The target was an acetyl-CoA carboxylase from Lacticaseibacillus, or possibly one domain of it. Its binding site comprised several strands bearing aromatic and other nonpolar side chains, bordered by a helix and by loops with charged residues.

Target sequence: MTITQDIQLINQRIDTHFTRRHNTQYWLTAVYDRYDHCFNFFFWSHQRGFRQRSVPLHSLATTDIDAFAAVIAGIQAHTHLTIAYYGFTKERWPATGALIQKRPRDIETNAGLPF

Starting minibinder, 94 residues: EVRVEAAPGGREVVRFALPDGVVVVLAPRTFSAESLIIFLRHLRDGRVSPEDHEVVDAEDPSRRARVLDVTDPPPVSSASVDRELADELRRALR

The predicted pose of the binder on its target:
């Protein structure tokens, strides 16, 4: 699967699930899974009074940070949803050199989720 | 490490061992293996709380899997186990 195909699949799956319901928060997460050498992408929704929902959108089978950055750029060109990053401790964006993950280690009691 | 057991109503129970316990997921048999594998890897890495959470199939929003409280497991059938799914999960989650 090419990078372009990865982006198209992720964006199509986002659109399938992003229905903009009342009282519902939506966001994305990207996880660097060093155990399985991949980047995982999730779509999240949490409607007030209901269970949180996650959608395992896609797994990008590489550790190449340039490939990851290209996929993120394609997602950001498609949606304005906030993306939270996990497992990227000390990793930097190739284009800017800025840290990808705001906190060095995310060990929050909610298993590292942004909320 | 991974067990897949048949459950009533066309569902499966996936038992997944974590360092600090066993997580049980109840899913329809039609739930995609890809979505389940990605989710279970995320659970293993401590990136999601198992309680009060629903996983939705990437392709079909009507297909939903639920993480079960270990104190309230569903009844399991003595019927068939989906060996193909179980083997796929074991390979992916080693």
């Amino acid at each position: 699967m090419t990078i372009t195909q990865d982006i198209q699949l992720i964006n199509q799956r986002i659109d399938t699930h992003f229905t903009r319901r009342h009282n519902t928060q939506y966001w994305l997460t990207a996880v660097y899974d060093r155990y399985d050498h991949c980047f995982n992408f999730f779509f999240w929704s949490h409607q007030r009074g209901f269970r949180q929902r996650s959608v395992p959108l896609h797994s990008l089978a590489t550790t190449d940070i340039d490939a990851f950055a290209a996929v993120i750029a394609g997602i950001q060109a498609h949606t304005h949803l906030t993306i939270a990053y996990y497992g990227f401790t000390k990793e930097r964006w190739p284009a800017t050199g800025a840290l990808i993950q705001k906190r060095p280690r995310d060990i929050e009691t909610n298993a590292g989720l942004p909320f | 490490e991974v067990r897949v057991e048949a459950a009533p109503g066309g569902r499966e129970v996936v038992r997944f061992a974590l360092p600090d316990g066993v997580v049980v997921v109840l899913a329809p048999r039609t739930f995609s293996a890809e979505s389940l594998i990605i989710f279970l890897r995320h659970l293993r890495d401590g990136r999601v709380s198992p309680e009060d959470h629903e996983v939705v199939d990437a392709e079909d929003p009507s297909r939903r899997a639920r993480v079960l409280d270990v104190t309230d497991p569903p009844p399991v059938s003595s019927a068939s186990v989906d060996r193909e799914l179980a083997d796929e999960l074991r390979r992916a989650l080693r």

All structures and binding effects described here were computed, and none was measured. The binder's first helix lay against target F42 and P56, its fourth strand paired with the backbone of target Q52 and S54, and the following loop met target R13 and H17. In each round, a script applied one or two swaps to the working design, the best binder up to that point.

In round 1, F39->L with P61->D greatly weakened the predicted association relative to the starting design. Binder F39, in the first helix, had only grazed target S54 and P56, while loop residue P61 had rested on target T16 and H17. The variant could not be placed reliably, and neither swap could be blamed individually.

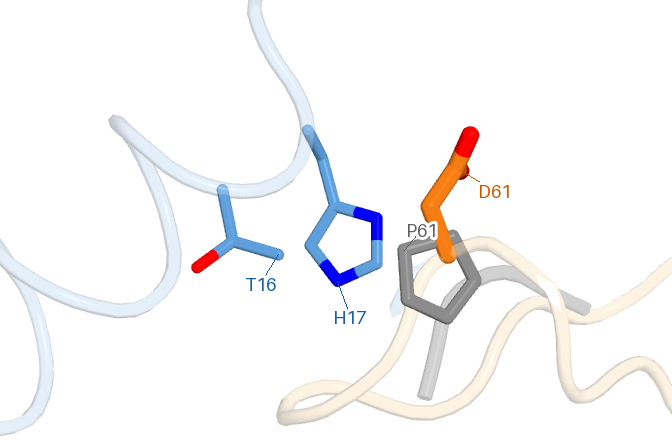
Binder P61->D beside target T16 and H17, with the old side chain in gray, the new one in orange and target residues in blue. Only one of the repeated predictions is pictured each time, with dashes for its possible hydrogen bonds; the text follows the consensus of the predictions, so the two can differ.

With R41->H and R64->W in place in round 2, the binder was predicted to fall far short of the working design. Binder R41, in the first helix, had formed a salt bridge with target D36, which a shorter, mostly neutral histidine would probably lose. Binder R64, in the fifth strand, had touched the like-charged target R53. No dependable pose emerged, and the two effects remained unseparated.

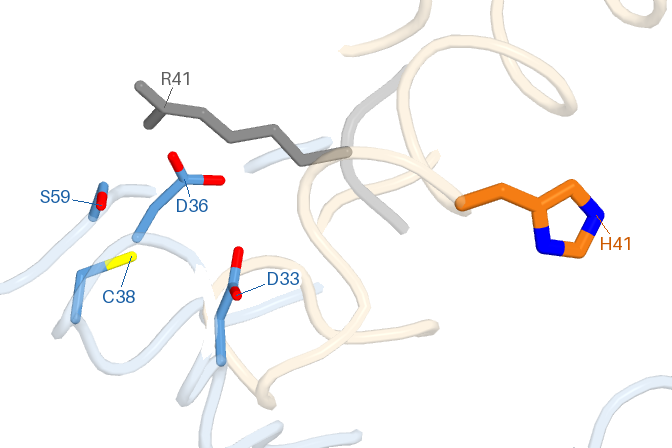
Binder R41->H laid onto the earlier pose, with target D33, D36, C38 and S59.

In the round 3 model, E88->R appeared to leave the binder better at binding the target, and it was kept. This second-helix position made no lasting target contact with either charge, so the contacts did not explain the gain.

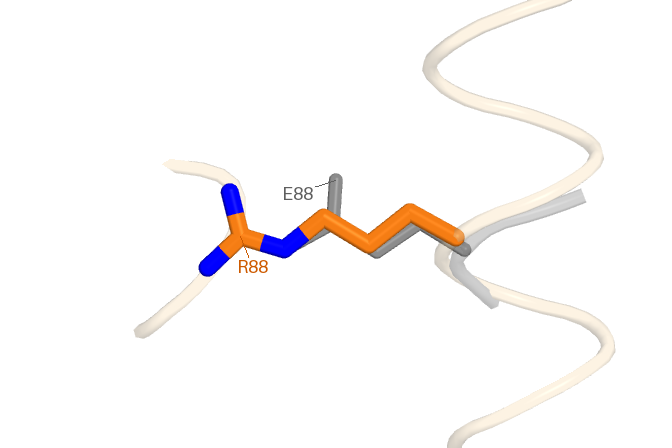
Binder E88->R, with no target residue close enough to draw.

When E12->L and L26->V were introduced in round 4, predicted binding improved, and both were carried forward. These positions, in the second and third strands, had no steady target contact before or after. Binder S35 gained a hydrogen bond to the backbone of target P56, suggesting an indirect effect that could not be assigned to either swap.

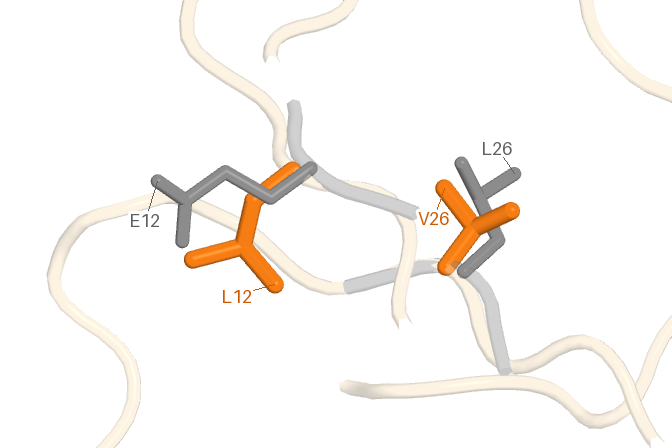
Binder E12->L and L26->V, with no target residue close enough to draw.

Relative to the working design, A58->V in round 5 greatly weakened the modelled association. In the loop after the fourth strand, alanine had fitted against target R13 and L57. Valine kept these contacts and added target V55, but binder V56 and D57 lost their contacts with target H17. The branched side chain may have shifted a closely fitted loop.

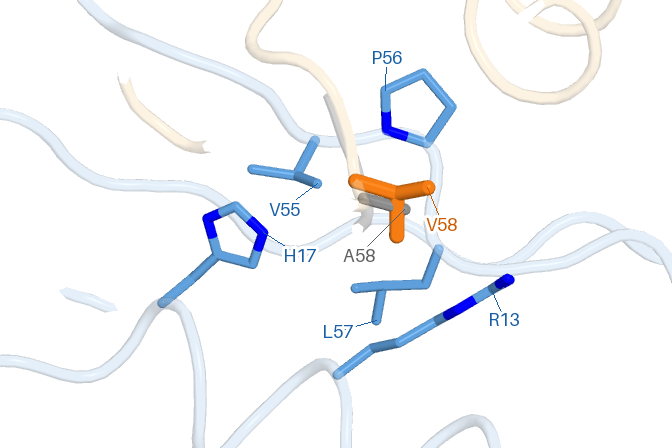
Binder A58->V among target R13, H17, V55, P56 and L57.

Carrying V55->Q in round 6, the binder underperformed the working design by a wide predicted margin. Binder V55, in the fourth strand, had leaned on the ring of target P56. Polar glutamine probably suited that nonpolar contact poorly, although the variant's placement was too uncertain to show this.

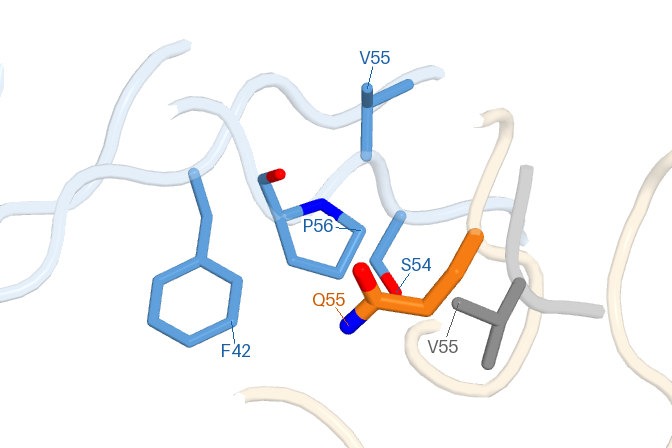
Binder V55->Q laid onto the earlier pose, with target F42, S54, V55 and P56.

As modelled in round 7, A92->K appeared to make the binder worse at binding. The second-helix alanine had brushed target D36, whereas lysine found no steady partner. Elsewhere, binder V56 gained contact with target V55, and binder R44 lost a salt bridge to target D33. These shifts offered no clear explanation.

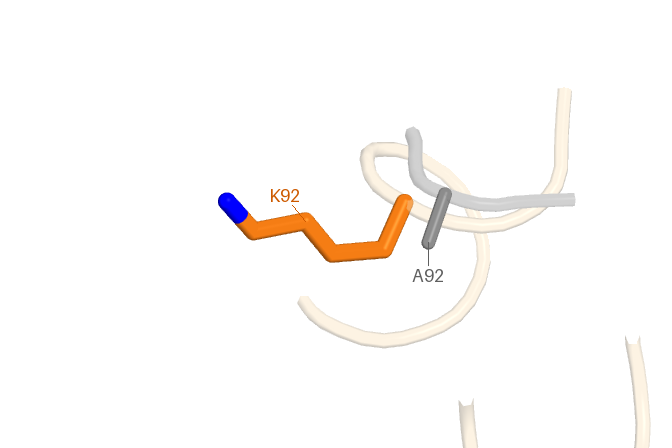
Binder A92->K, with no target residue close enough to draw.

When round 8 introduced V48->A and E54->Y, predicted binding weakened sharply, and no reliable complex was obtained. Binder loop residue V48 had contacted target W44 and F115. Binder E54, in the fourth strand, had made backbone hydrogen bonds with target Q52 and S54 and a salt bridge with target R53. Reduced nonpolar surface, loss of the negative charge, or both could have been responsible.

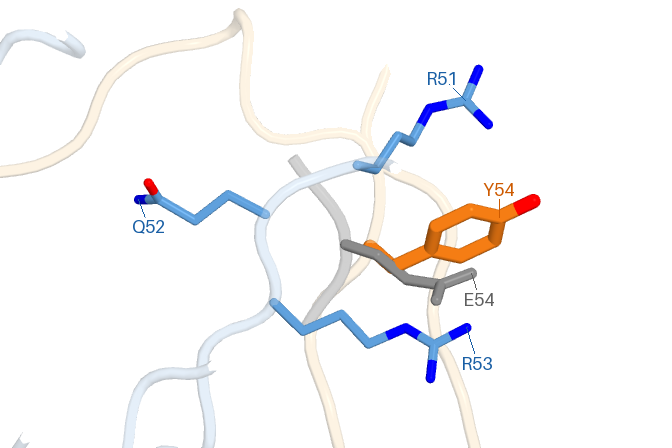
Binder E54->Y laid onto the earlier pose, with target R51, Q52 and R53.

Compared with the working design, H53->M with A58->V in round 9 greatly weakened the computed association. At binder loop position 53, methionine still touched target W44 and reached Q52, but lost histidine's contact with target R53 and hydrogen bond to target S54. Binder V58 kept contact with target R13, exchanged target L57 for V55 and P56, and lost its backbone hydrogen bond to target H17. Since A58->V alone had already fared very poorly, the cost of methionine remained unknown.

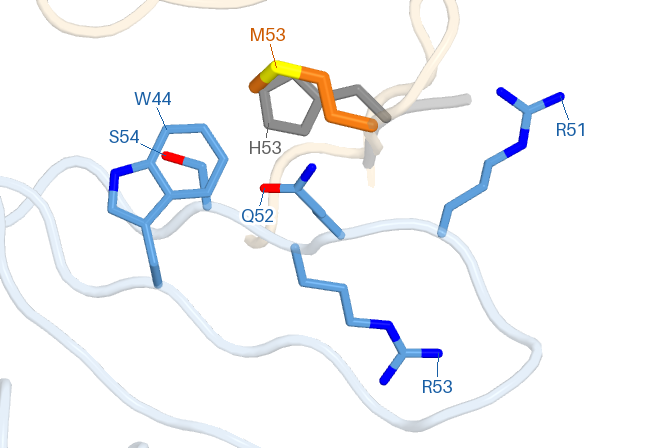
Binder H53->M with target W44, R51, Q52, R53 and S54.

With E54->R in place in round 10, the binder was predicted to perform far below the working design. Its position on the target became uncertain. The swap put a positive charge where glutamate had paired with target R53, plausibly turning attraction into repulsion beside the paired strands.

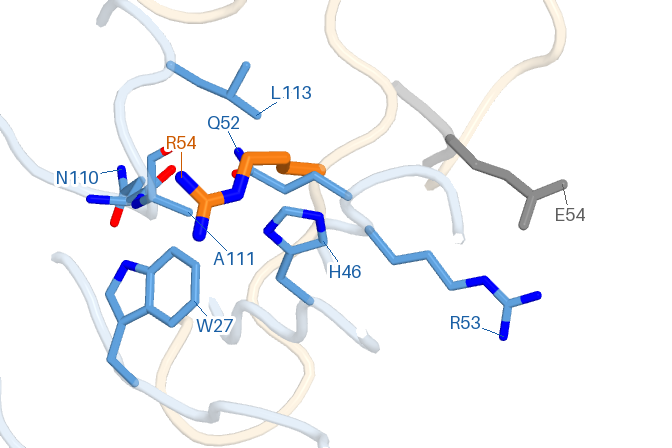
Binder E54->R with surrounding target residues, including W27, H46, Q52 and R53.

In the round 11 model, I38->Q with A92->R appeared to leave the binder much worse at binding. Binder I38, in the first helix, had nestled among target N40, F42, P56, H58 and S59; glutamine retained only F42 and P56. Binder E34 also lost its bonds to target R13 and H58, and binder S35 its bond to target P56. Binder R92 merely skimmed target D36, as alanine had. Lost nonpolar packing at position 38 seemed the likelier cause, but was not isolated.

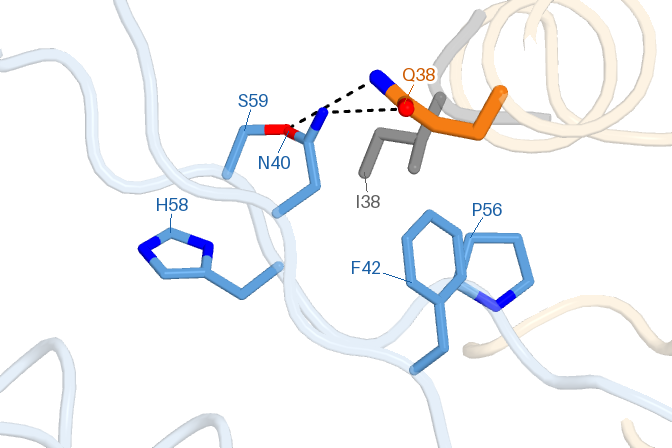
Binder I38->Q among target N40, F42, P56, H58 and S59.

Once A58->D was introduced in round 12, predicted binding fell steeply, and the variant had no trustworthy pose. Alanine had sat against target R13 and L57, with its backbone bonded to target H17. Although aspartate could in principle pair with that arginine, this result and the valine result together suggested little room for a larger side chain.

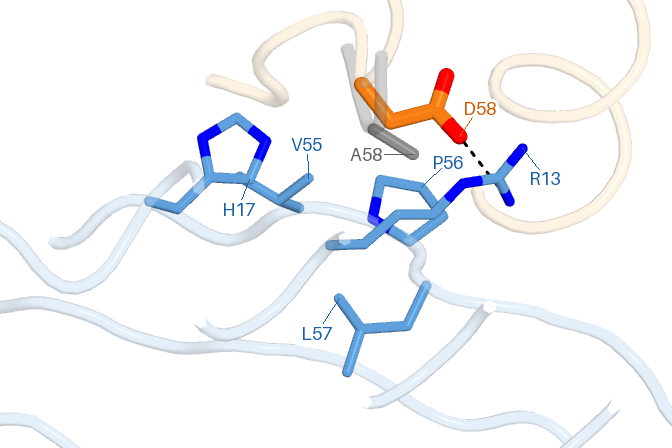
Binder A58->D among target R13, H17, V55, P56 and L57.

Relative to the working design, D45->S in round 13 strengthened the predicted association and was retained. Binder D45, in the first helix, had lain near target D33. Neutral serine made no steady contact, so relief of charge repulsion was a plausible reason. Binder R47 also gained contact with target Y86. The improvement came despite binder S35 losing its hydrogen bond to target P56 and binder R44 its salt bridge to target D33.

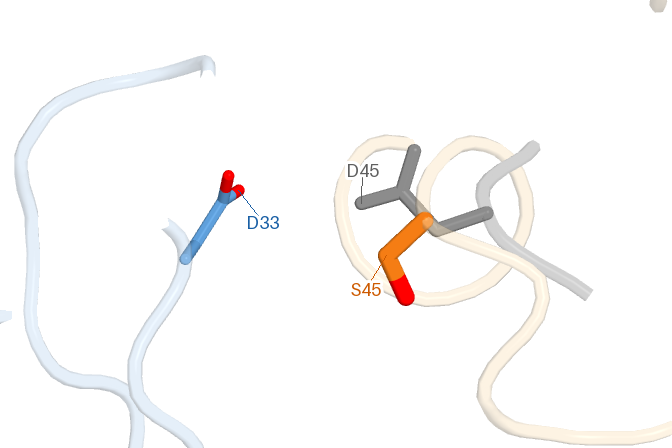
Binder D45->S beside target D33.

With H53->N and V56->F in place in round 14, the binder was predicted to underperform the working design. Binder N53 still touched target W44 but lacked histidine's contact with target Q52 and hydrogen bond to target S54. In the fourth strand, the bulkier binder F56 preserved backbone pairing and contact with target R53 but lost target H17. Binder D52 also lost its salt bridge to target R51. New contacts elsewhere, including binder A58 with target L57, apparently did not compensate, and the swaps' separate contributions were unresolved.

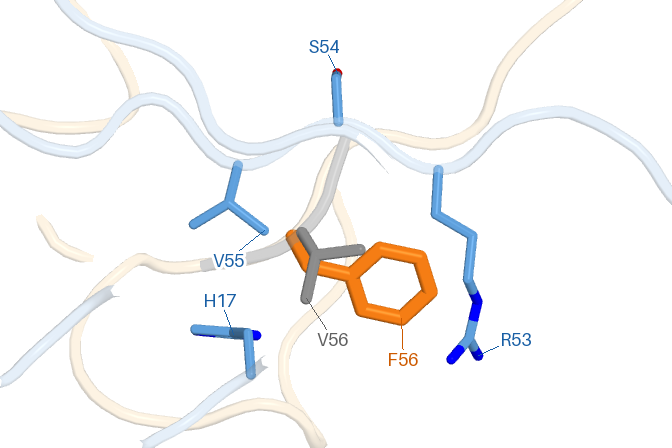
Binder V56->F with target H17, R53, S54 and V55.

As modelled in round 15, E54->V appeared to leave the binder far worse at binding, with no well-defined placement. Valine generally favors strands, but could not reproduce glutamate's salt bridge to target R53. Together with the tyrosine and arginine variants, this suggested that the negative charge mattered here.

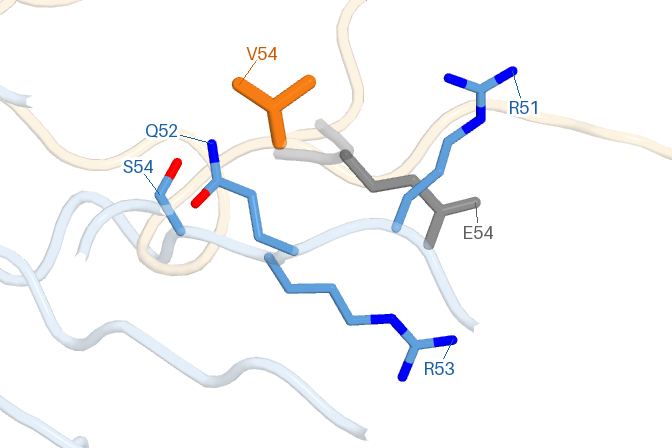
Binder E54->V laid onto the earlier pose, with target R51, Q52, R53 and S54.

When E59->K was introduced in round 16, predicted binding stayed about the same, and the swap was not kept. This loop position exchanged a salt bridge with target R13 for a close approach of like charges. Binder R94 gained a backbone hydrogen bond to target Y35, while binder R47 lost contact with target Y86. The salt bridge may have contributed little, or its loss may have been offset.

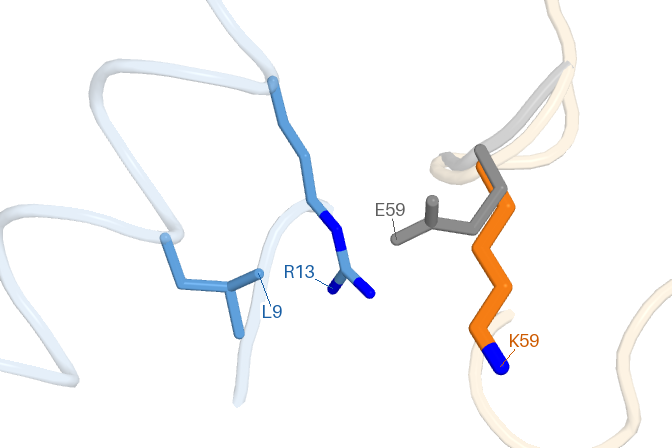
Binder E59->K beside target L9 and R13.

The best design overall was that of round 13, carrying E12->L, L26->V, D45->S and E88->R. It was predicted to bind far better than the start, and its interface was modelled with confidence.

Final sequence: EVRVEAAPGGRLVVRFALPDGVVVVVAPRTFSAESLIIFLRHLRSGRVSPEDHEVVDAEDPSRRARVLDVTDPPPVSSASVDRELADRLRRALR

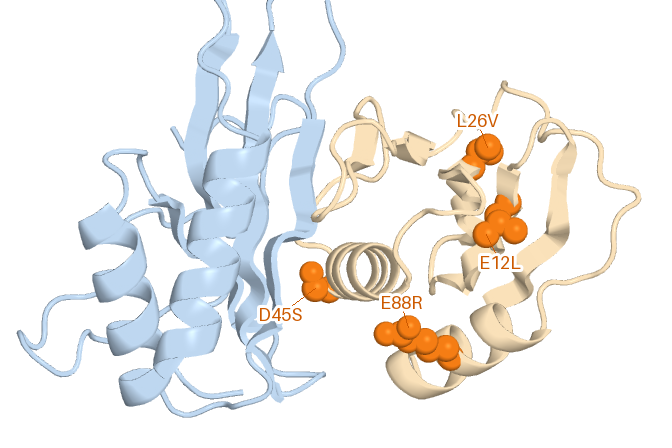
The whole final complex, with the target in pale blue, the binder in pale orange and side chains that differ from the start as orange spheres.

Overall, the predictions favored a binder strand paired with target Q52 and S54, with glutamate at binder position 54 facing target R53 and compact nonpolar side chains at binder positions 55 and 56 against target P56 and H17. They also favored a small alanine at binder position 58 and a neutral residue at 45, near target D33. Support was less direct, coming only from paired swaps, for nonpolar binder I38 against target F42 and P56, positive binder R41 beside target D36, and binder V48 and hydrogen-bonding H53 around target W44. Binder position 59 tolerated either charge, and changes away from the interface brought predicted gains as well. The binder changes to avoid, on these predictions, were enlarging residue 58, removing the acid at 54, making the nonpolar contacts polar, and placing an acid beside target D33.